# Mutating an antibody Fv against a Lar family restriction alleviation protein

The target was a Lar family restriction alleviation protein: MKLPVCPDCGLPPEFHWKNYTFGSCSGSLKCPNEHYRVQHSYWAGGKNKARHALEQKWAEAVNKIEVKNG

The starting Fv, with each chain numbered sequentially: VH: EVQLQQSGPGLVKPSQTLSLTCAISGDSVSSSDDDWNWIRQSPSRGLEWLGRTFYRSSWLNDYAVSVKSRITINPDTSKNQFSLQLNSVTPEDTAVYYCAREKGYDENDEDDEGSDVWGQGTMVTVSS VL: QAVVTQPASVSGSPGQSITISCTGTSSNIGRGNYVSWYQQHPGKAPKLIIYEVSKRPSGISYRFSGSKSGNTASLTISGLQAEDEANYYCSSYASGVSFGGGTKVTVL

Structure prediction before any mutation:
Amino acid sequence: MKLPVCPDCGLPPEFHWKNYTFGSCSGSLKCPNEHYRVQHSYWAGGKNKARHALEQKWAEAVNKIEVKNG
Amino acid sequence: EVQLQQSGPGLVKPSQTLSLTCAISGDSVSSSDDDWNWIRQSPSRGLEWLGRTFYRSSWLNDYAVSVKSRITINPDTSKNQFSLQLNSVTPEDTAVYYCAREKGYDENDEDDEGSDVWGQGTMVTVSS
Amino acid sequence: QAVVTQPASVSGSPGQSITISCTGTSSNIGRGNYVSWYQQHPGKAPKLIIYEVSKRPSGISYRFSGSKSGNTASLTISGLQAEDEANYYCSSYASGVSFGGGTKVTVL
Repeated sequence: MKLPVCPDCGLPPEFHWKNYTFGSCSGSLKCPNEHYRVQHSYWAGGKNKARHALEQKWAEAVNKIEVKNG
Repeated sequence: EVQLQQSGPGLVKPSQTLSLTCAISGDSVSSSDDDWNWIRQSPSRGLEWLGRTFYRSSWLNDYAVSVKSRITINPDTSKNQFSLQLNSVTPEDTAVYYCAREKGYDENDEDDEGSDVWGQGTMVTVSS
Repeated sequence: QAVVTQPASVSGSPGQSITISCTGTSSNIGRGNYVSWYQQHPGKAPKLIIYEVSKRPSGISYRFSGSKSGNTASLTISGLQAEDEANYYCSSYASGVSFGGGTKVTVL
């Protein structure tokens, strides 16, 4: 799925994945210049669902910004 | 160097609340890179993860289903501690209780490593 | 009852390799789930020796290795030494942390 770009800098967002030894995980999706960021916590083994959740959160966040600025 | 020092009573009567504290040195309880856990161990139940508290943009908790109705884990940022309260205890709650810190590591950074630090454990007996 | 199953005991002679299994399901081990292993000597807190299936924290001997195939994760201790005599626990992650029942390793 193609994600919308950052409305401030026009760059596509990048995934970042942080893991914990007890198996908890934190995923984020943010533009390279960190203008906007969304986050999703999950347990190890749930990365595919977390990826989809982050994609949805990012798209909703960008849409909210573009509606406000429009 | 991160160290965890546990404190709390070793004997609790049935139906009362078990309360333990884990004091942190070498790190901040409010660090967004860390998870703060309670685990217990008994001969009959083995190792059981009870839950965690952690700070991201706000304080969050996750609790094990088996204790979710009775457990509270709270940070205390002014004392740099986190606590466990377990309500309505029975003899089945008799165990060694551990606090543990987990440091997050970046999946994409090969030089970043997972690590944990455990407290020494507190033996808690639930008995009349 | 443990969500993941370990043998109660495993023994070996000094210098041998031993393997401890941790068997679960497709939902808690087989579907890309992480597995960790802990060593516990009597009277001590558990110590992390393997995380993310096969990674060793700094300070853990390369004699310890982890792997996973299907719904079974394995901890292998090569070059068995007297100090390896301990209890070993696996953990897996689905909607919380689940520990196995533990395996007592005896060095003969």

All structures and outcomes here were predicted computationally, and none was checked by experiment.

## Design 1

Here VH D106Y and VL Y51L/S95N lowered predicted binding. VL Y51 had rested against target T21, while VH D106 and VL S95 only grazed target W17 and W43, respectively. The variant could not be placed reliably, so the cause remained unclear, and the parent sequence was kept.

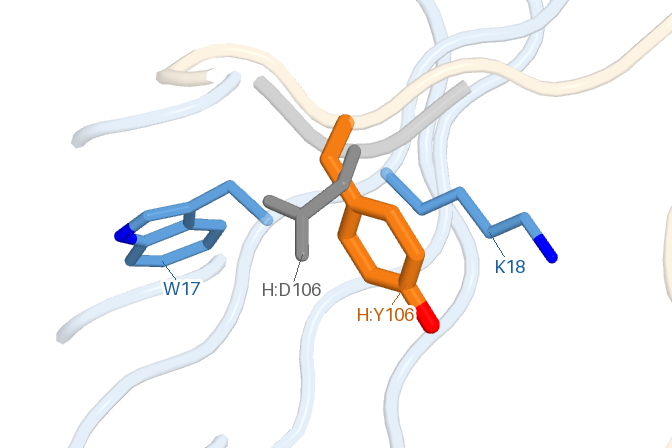
VH D106Y near target W17 and K18, with the old side chain gray, the new one orange and target residues blue. Each close-up shows one of several predicted models, with close polar atoms joined by dashes; the text goes by what most predictions agree on, which may be fewer bonds.

## Design 2

Carrying VL S36T/Y93D/G96I, the binder was predicted to attach about as firmly as before. Threonine retained the hydroxyl of VL S36 and its hydrogen bond to the target T21 backbone. VL D93 lost the tyrosine's bond to that backbone and its contact with target F22, but touched target A44. VL I96, like the glycine, only brushed target W43. None was carried forward.

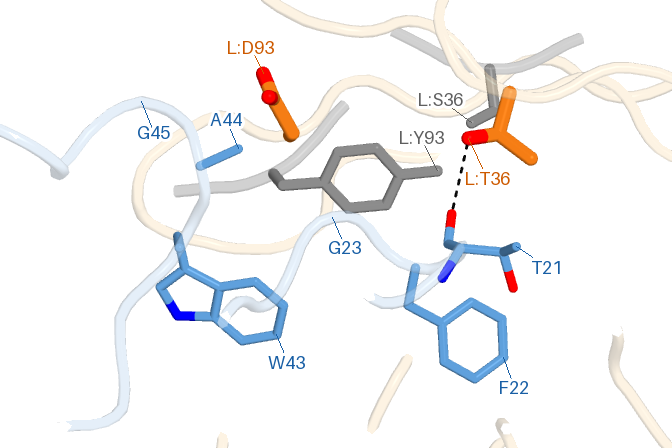
VL Y93D and S36T beside target T21, F22, G23 and A44.

## Design 3

The change to VH E102S/G114E and VL Y34F tightened the modelled hold on the target. In CDR-H3, the smaller S102 still hydrogen-bonded to the backbone of target T21 and F22, and neighbouring VH K103 gained backbone bonding to T21, perhaps because the loop could settle closer. VH E114 only skimmed target T21, and VL F34 preserved the ring's contacts with target N19 and A44. The three together formed the new parent sequence.

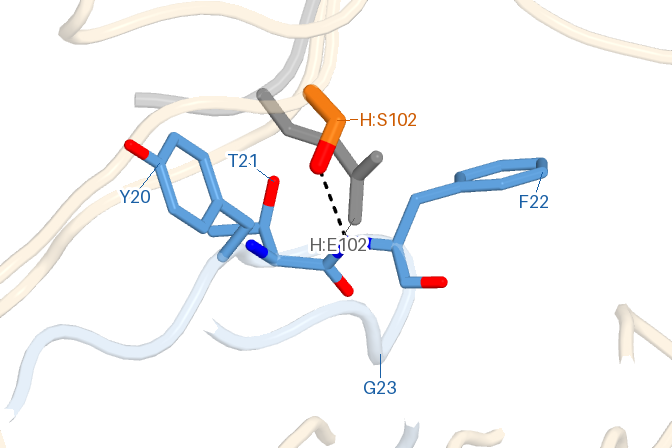
VH E102S beside target Y20, T21, F22 and G23.

## Design 4

Against the parent sequence, VH S102E/E113D and VL F34Y were predicted to make a much poorer binder. The restored VH E102 and VL Y34 added hydrogen bonds to target T21 and N19, respectively, but VH K103 lost its bonds to T21. VH position 113 stayed out of steady contact. Burying a carboxylate is costly, which may have outweighed the new bonds. The mutations were discarded.

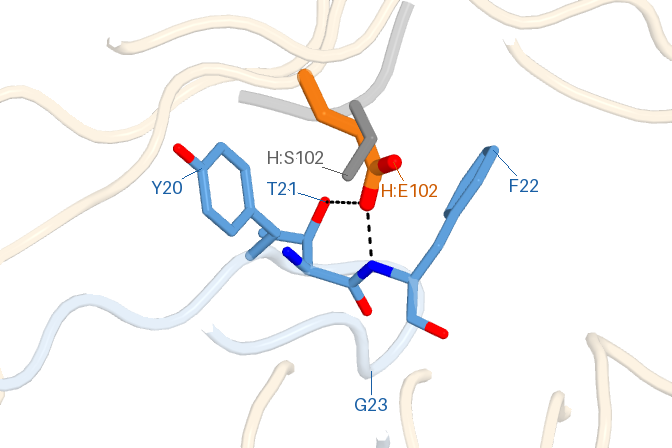
VH S102E beside target Y20, T21 and F22.

## Design 5

Variant VH S57N/E110P with VL F34Y was classed as strongly affinity-lowering in the prediction and was dropped. It yielded no dependable structure. VH S57 had lain at the fringe of target Q39, and VH E110 had no lasting contact, though proline could have reshaped its loop. VL F34Y had now featured in two large losses, hinting that the hydroxyl was unwelcome near target N19, but it was never tested alone.

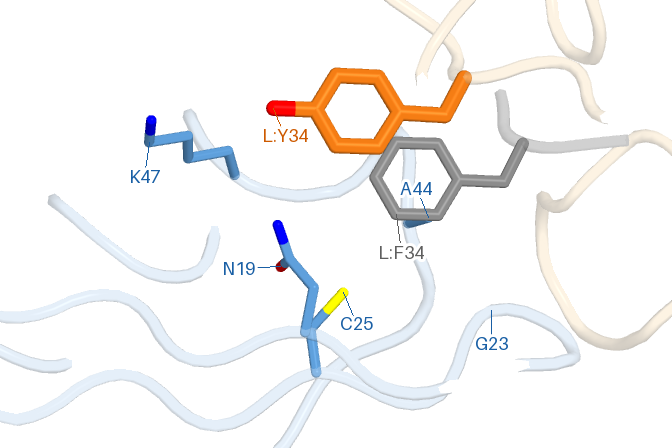
VL F34Y near target N19, A44 and K47.

## Design 6

The predicted outcome of VH F54Y/D116V with VL Y93D was a gain in binding. VH V116 settled against target T21, which the aspartate had hardly reached, and its nonpolar side chain plausibly suited the threonine's methyl group. VH Y54 eased away from target S41, while VL D93 kept target F22 and G23 but released W43. Y93D had also appeared in the neutral design 2, so its own contribution was uncertain. All three entered the parent sequence.

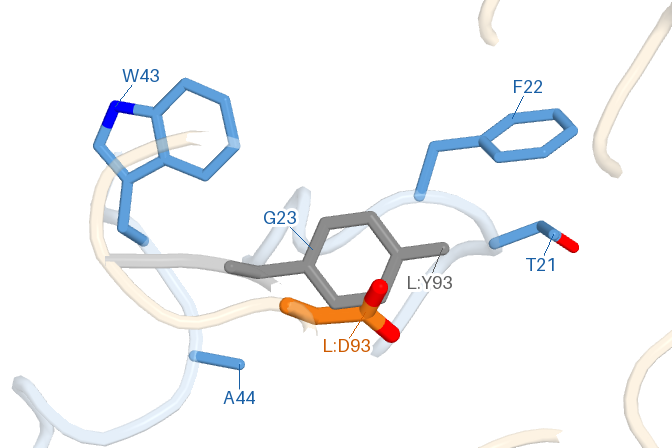
VL Y93D beside target F22, G23 and W43.

## Design 7

Here VH R56A/G104S and VL N33D sharply lowered predicted binding and were rejected. VH R56, in CDR-H2, had hydrogen-bonded to target Y20 and leaned on Y20 and Q39, a reach that alanine lacks. VH G104 had lightly touched target K18 to Y20, and VL N33 target G45. With no trustworthy model of the complex, the missing arginine was only a suspect.

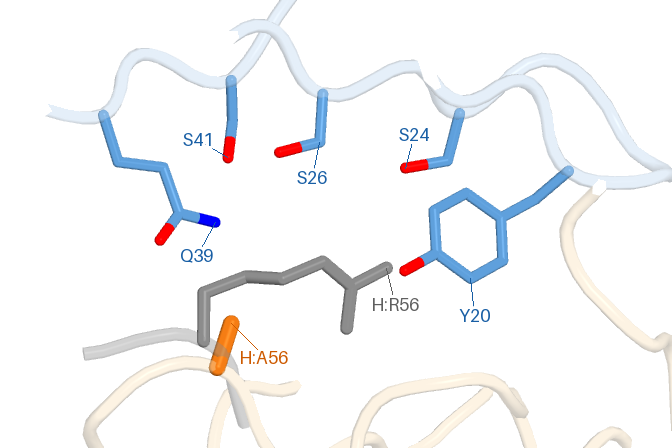
VH R56A near target Y20 and Q39.

## Design 8

Carrying VH R56W and VL N33S, the binder was expected to attach far less firmly. The tryptophan contacted target S26 and Q39 but gave up both the hydrogen bond and the packing with target Y20. VL S33 lost only a faint touch on target G45, so the arginine's long, flexible hydrogen-bond donor seemed the more important loss. The parent sequence stood.

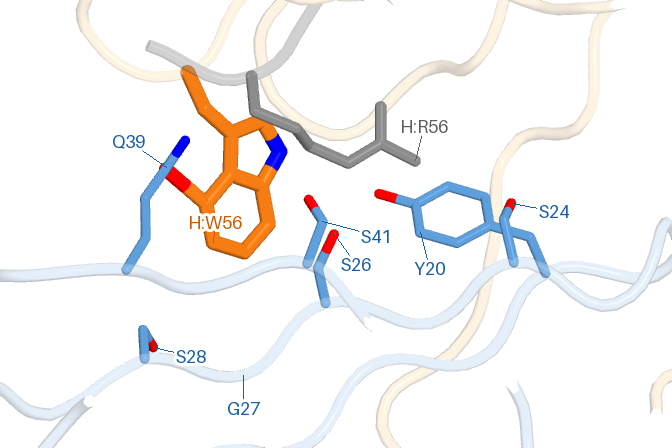
VH R56W among target Y20, S26 and Q39.

## Design 9

Changing to VH D35W and VL D93A left the modelled hold much looser. In CDR-H1, tryptophan lay against target Y20 and S24 but lost the aspartate's hydrogen bond to S24, and VH R56 no longer packed against Y20. VL A93 retained target G23 but not F22. The bulky ring may have disturbed a closely fitted polar site. Neither mutation was kept.

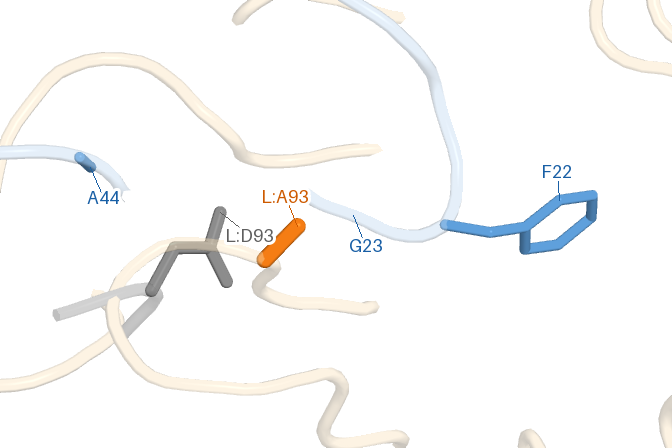
VL D93A beside target F22, G23 and A44.

## Design 10

Relative to the parent sequence, VH Y54H/L60I/Y105N was predicted to leave the binder essentially unchanged. VH positions 54 and 60 remained marginal to target S41. VH N105 lost the ring's packing on target N19 but kept the backbone-to-backbone hydrogen bond, which needs no particular side chain. New contacts from VH N108 to target F15, H16 and W17 may have compensated. The mutations were not adopted.

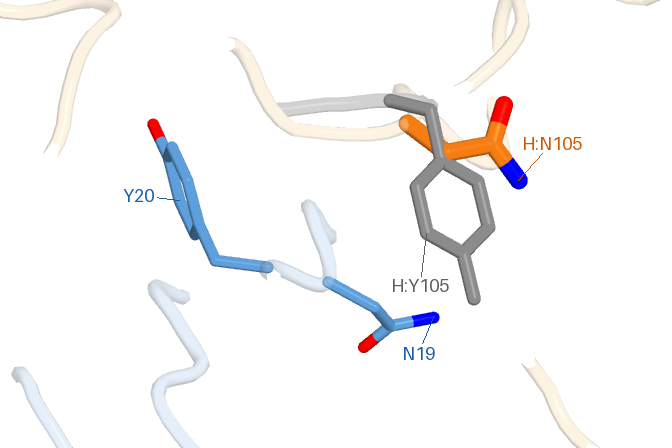
VH Y105N beside target N19 and Y20.

## Design 11

Variant VH N37M/V116T with VL G96W was predicted to be strongly affinity-lowering and was set aside. VH N37 had lined the pocket for target F22, VH V116 had pressed on target T21, and VL G96 had sat just by target W43. Larger side chains might have crowded the target's rings, but the placement was too uncertain to tell.

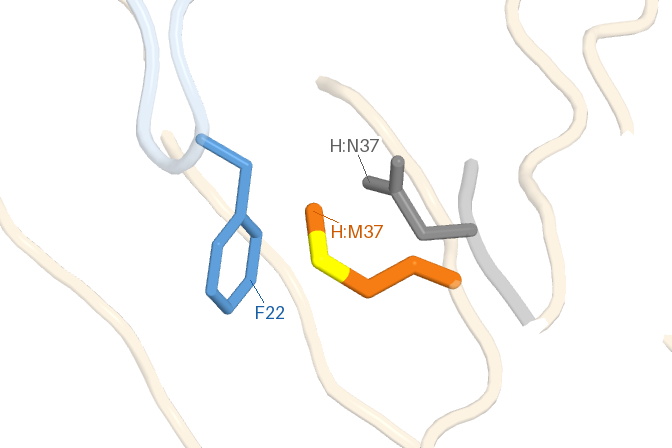
VH N37M next to target F22.

## Design 12

The computed outcome of VH L60N/S102R with VL E52D was a large loss of binding, so the parent sequence remained. VH S102 had been tucked against target T21 and hydrogen-bonded to it, whereas VH L60 and VL E52 only grazed target S41 and N19, respectively. No reliable complex emerged, but the result agreed with design 4 in suggesting that long, charged residues fitted poorly at VH 102.

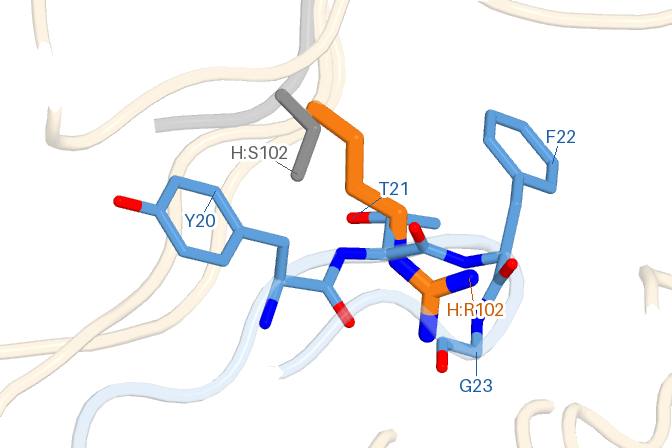
VH S102R, with the variant overlaid on the earlier design's pose, near target Y20, T21 and F22.

## Design 13

Here VH S31N/D106Q raised predicted binding, and the pair joined the parent sequence. VH position 31 made no steady contact before or after. VH Q106 was neutral and longer than the aspartate, but merely extended a light touch on target W17 and K18 to H16. The contacts did not explain the gain.

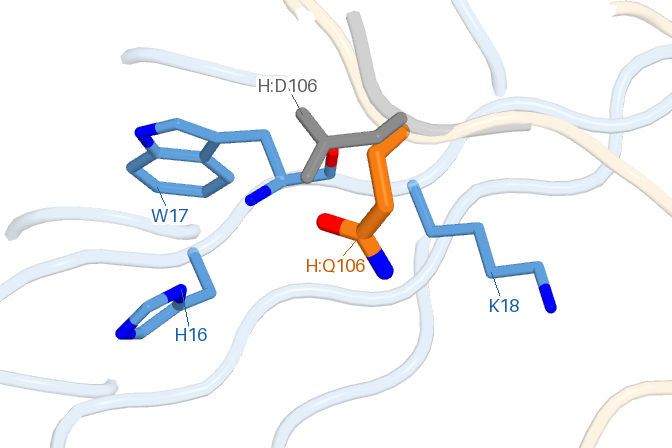
VH D106Q near target H16, W17 and K18.

## Design 14

Carrying VH Y105D/E107Q, the binder was predicted to attach much less firmly. VH Q107 traded the salt bridge with target K47 for a hydrogen bond and lost the bonds to target N19 and the W17 backbone. VH D105 kept only its backbone bond to target N19. Since asparagine at 105 had been tolerated in design 10, losing E107 seemed the likelier cause, although the new charge at 105 could have contributed. Both were dropped.

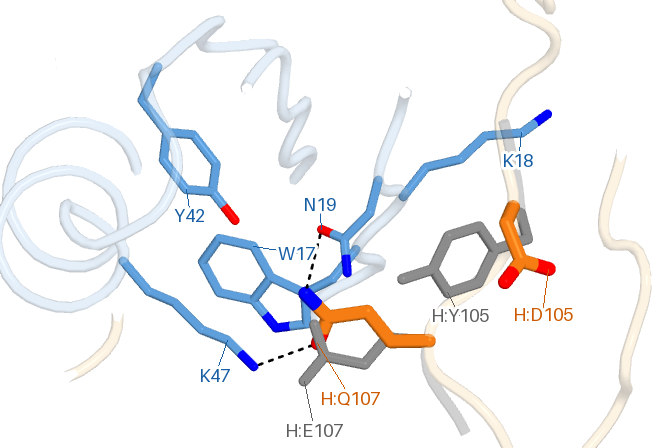
VH E107Q and Y105D near target W17, N19 and K47.

## Design 15

The change to VH R56Y/Y105T and VL F34G greatly loosened the modelled hold. VH Y56 left target Y20 for S28 and R37, while still touching Q39. VH T105 kept its backbone bond, but neither it nor VL G34 covered target N19 as the rings had. VH D35 also lost its bond to target S24. Any of these losses could have mattered, and the parent sequence was retained.

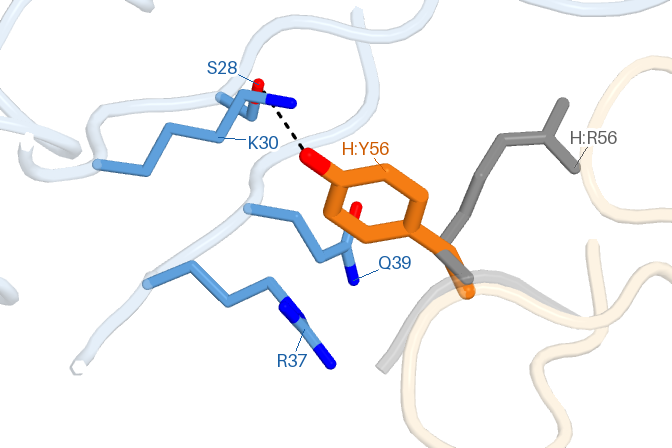
VH R56Y, with the old binder overlaid on the new pose, near target S28, R37 and Q39.

## Design 16

Against the parent sequence, VH E114L and VL D93W were predicted to make a far poorer binder and were not kept. VH E114 had by now formed hydrogen bonds with target T21, which leucine replaced with nonpolar contact on Y20 and T21. VL W93 spread over target Y20, T21, G23 and A44 but missed F22, and VH D33 and K103 lost backbone bonds to target K18. Broader packing apparently did not repay the lost polar contacts.

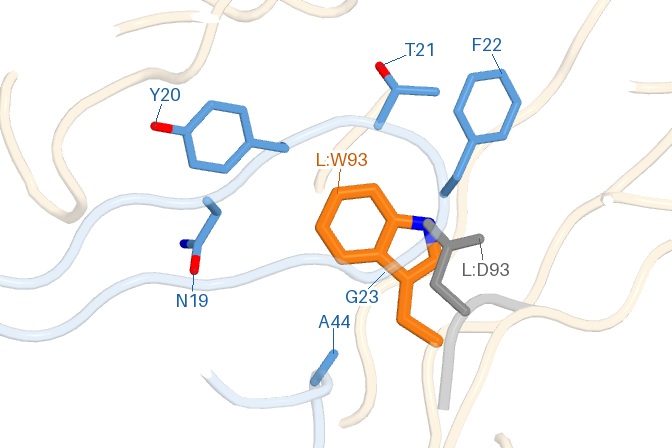
VL D93W among target Y20, T21, F22, G23 and A44.

## What the predictions favored

Design 13 was the best overall, with a confidently modelled interface and predicted binding far above that of the start. It carried VH S31N/F54Y/E102S/D106Q/G114E/D116V and VL Y34F/Y93D.

Its sequence was: VH: EVQLQQSGPGLVKPSQTLSLTCAISGDSVSNSDDDWNWIRQSPSRGLEWLGRTYYRSSWLNDYAVSVKSRITINPDTSKNQFSLQLNSVTPEDTAVYYCARSKGYQENDEDDEESVVWGQGTMVTVSS VL: QAVVTQPASVSGSPGQSITISCTGTSSNIGRGNFVSWYQQHPGKAPKLIIYEVSKRPSGISYRFSGSKSGNTASLTISGLQAEDEANYYCSSDASGVSFGGGTKVTVL

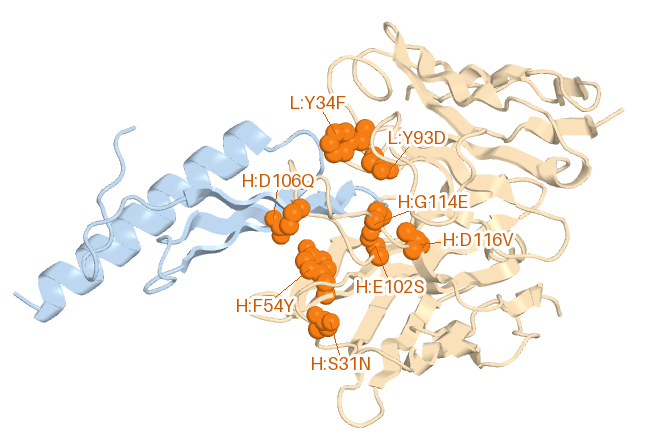
The whole final complex, with the target pale blue, the binder pale orange and side chains that differ from the start as orange spheres.

The interface centered on target W17 to S24. Target F22 sat in a largely hydrophobic pocket formed by VH N37, I39, W49 and W118 and VL D93, V97 and F99. Around target T21, the predictions favored a small hydroxyl at VH 102, glutamate at VH 114 and valine at VH 116. They also favored arginine at VH 56 for target Y20, phenylalanine at VL 34 for target N19, and acidic residues at VH 35 and 107 for target S24 and K47. VH D33 supplied a salt bridge to target K18, and CDR-H3 paired its backbone with that of target W17 and N19.

The predictions disfavored long, charged residues at VH 102, replacement of VH R56, loss of the VH E107 charge, and tryptophan at VH 35 or VL 93. Because the mutations were tested in groups, these preferences remained inferences, but preserving well-placed polar contacts generally fared better than adding bulk.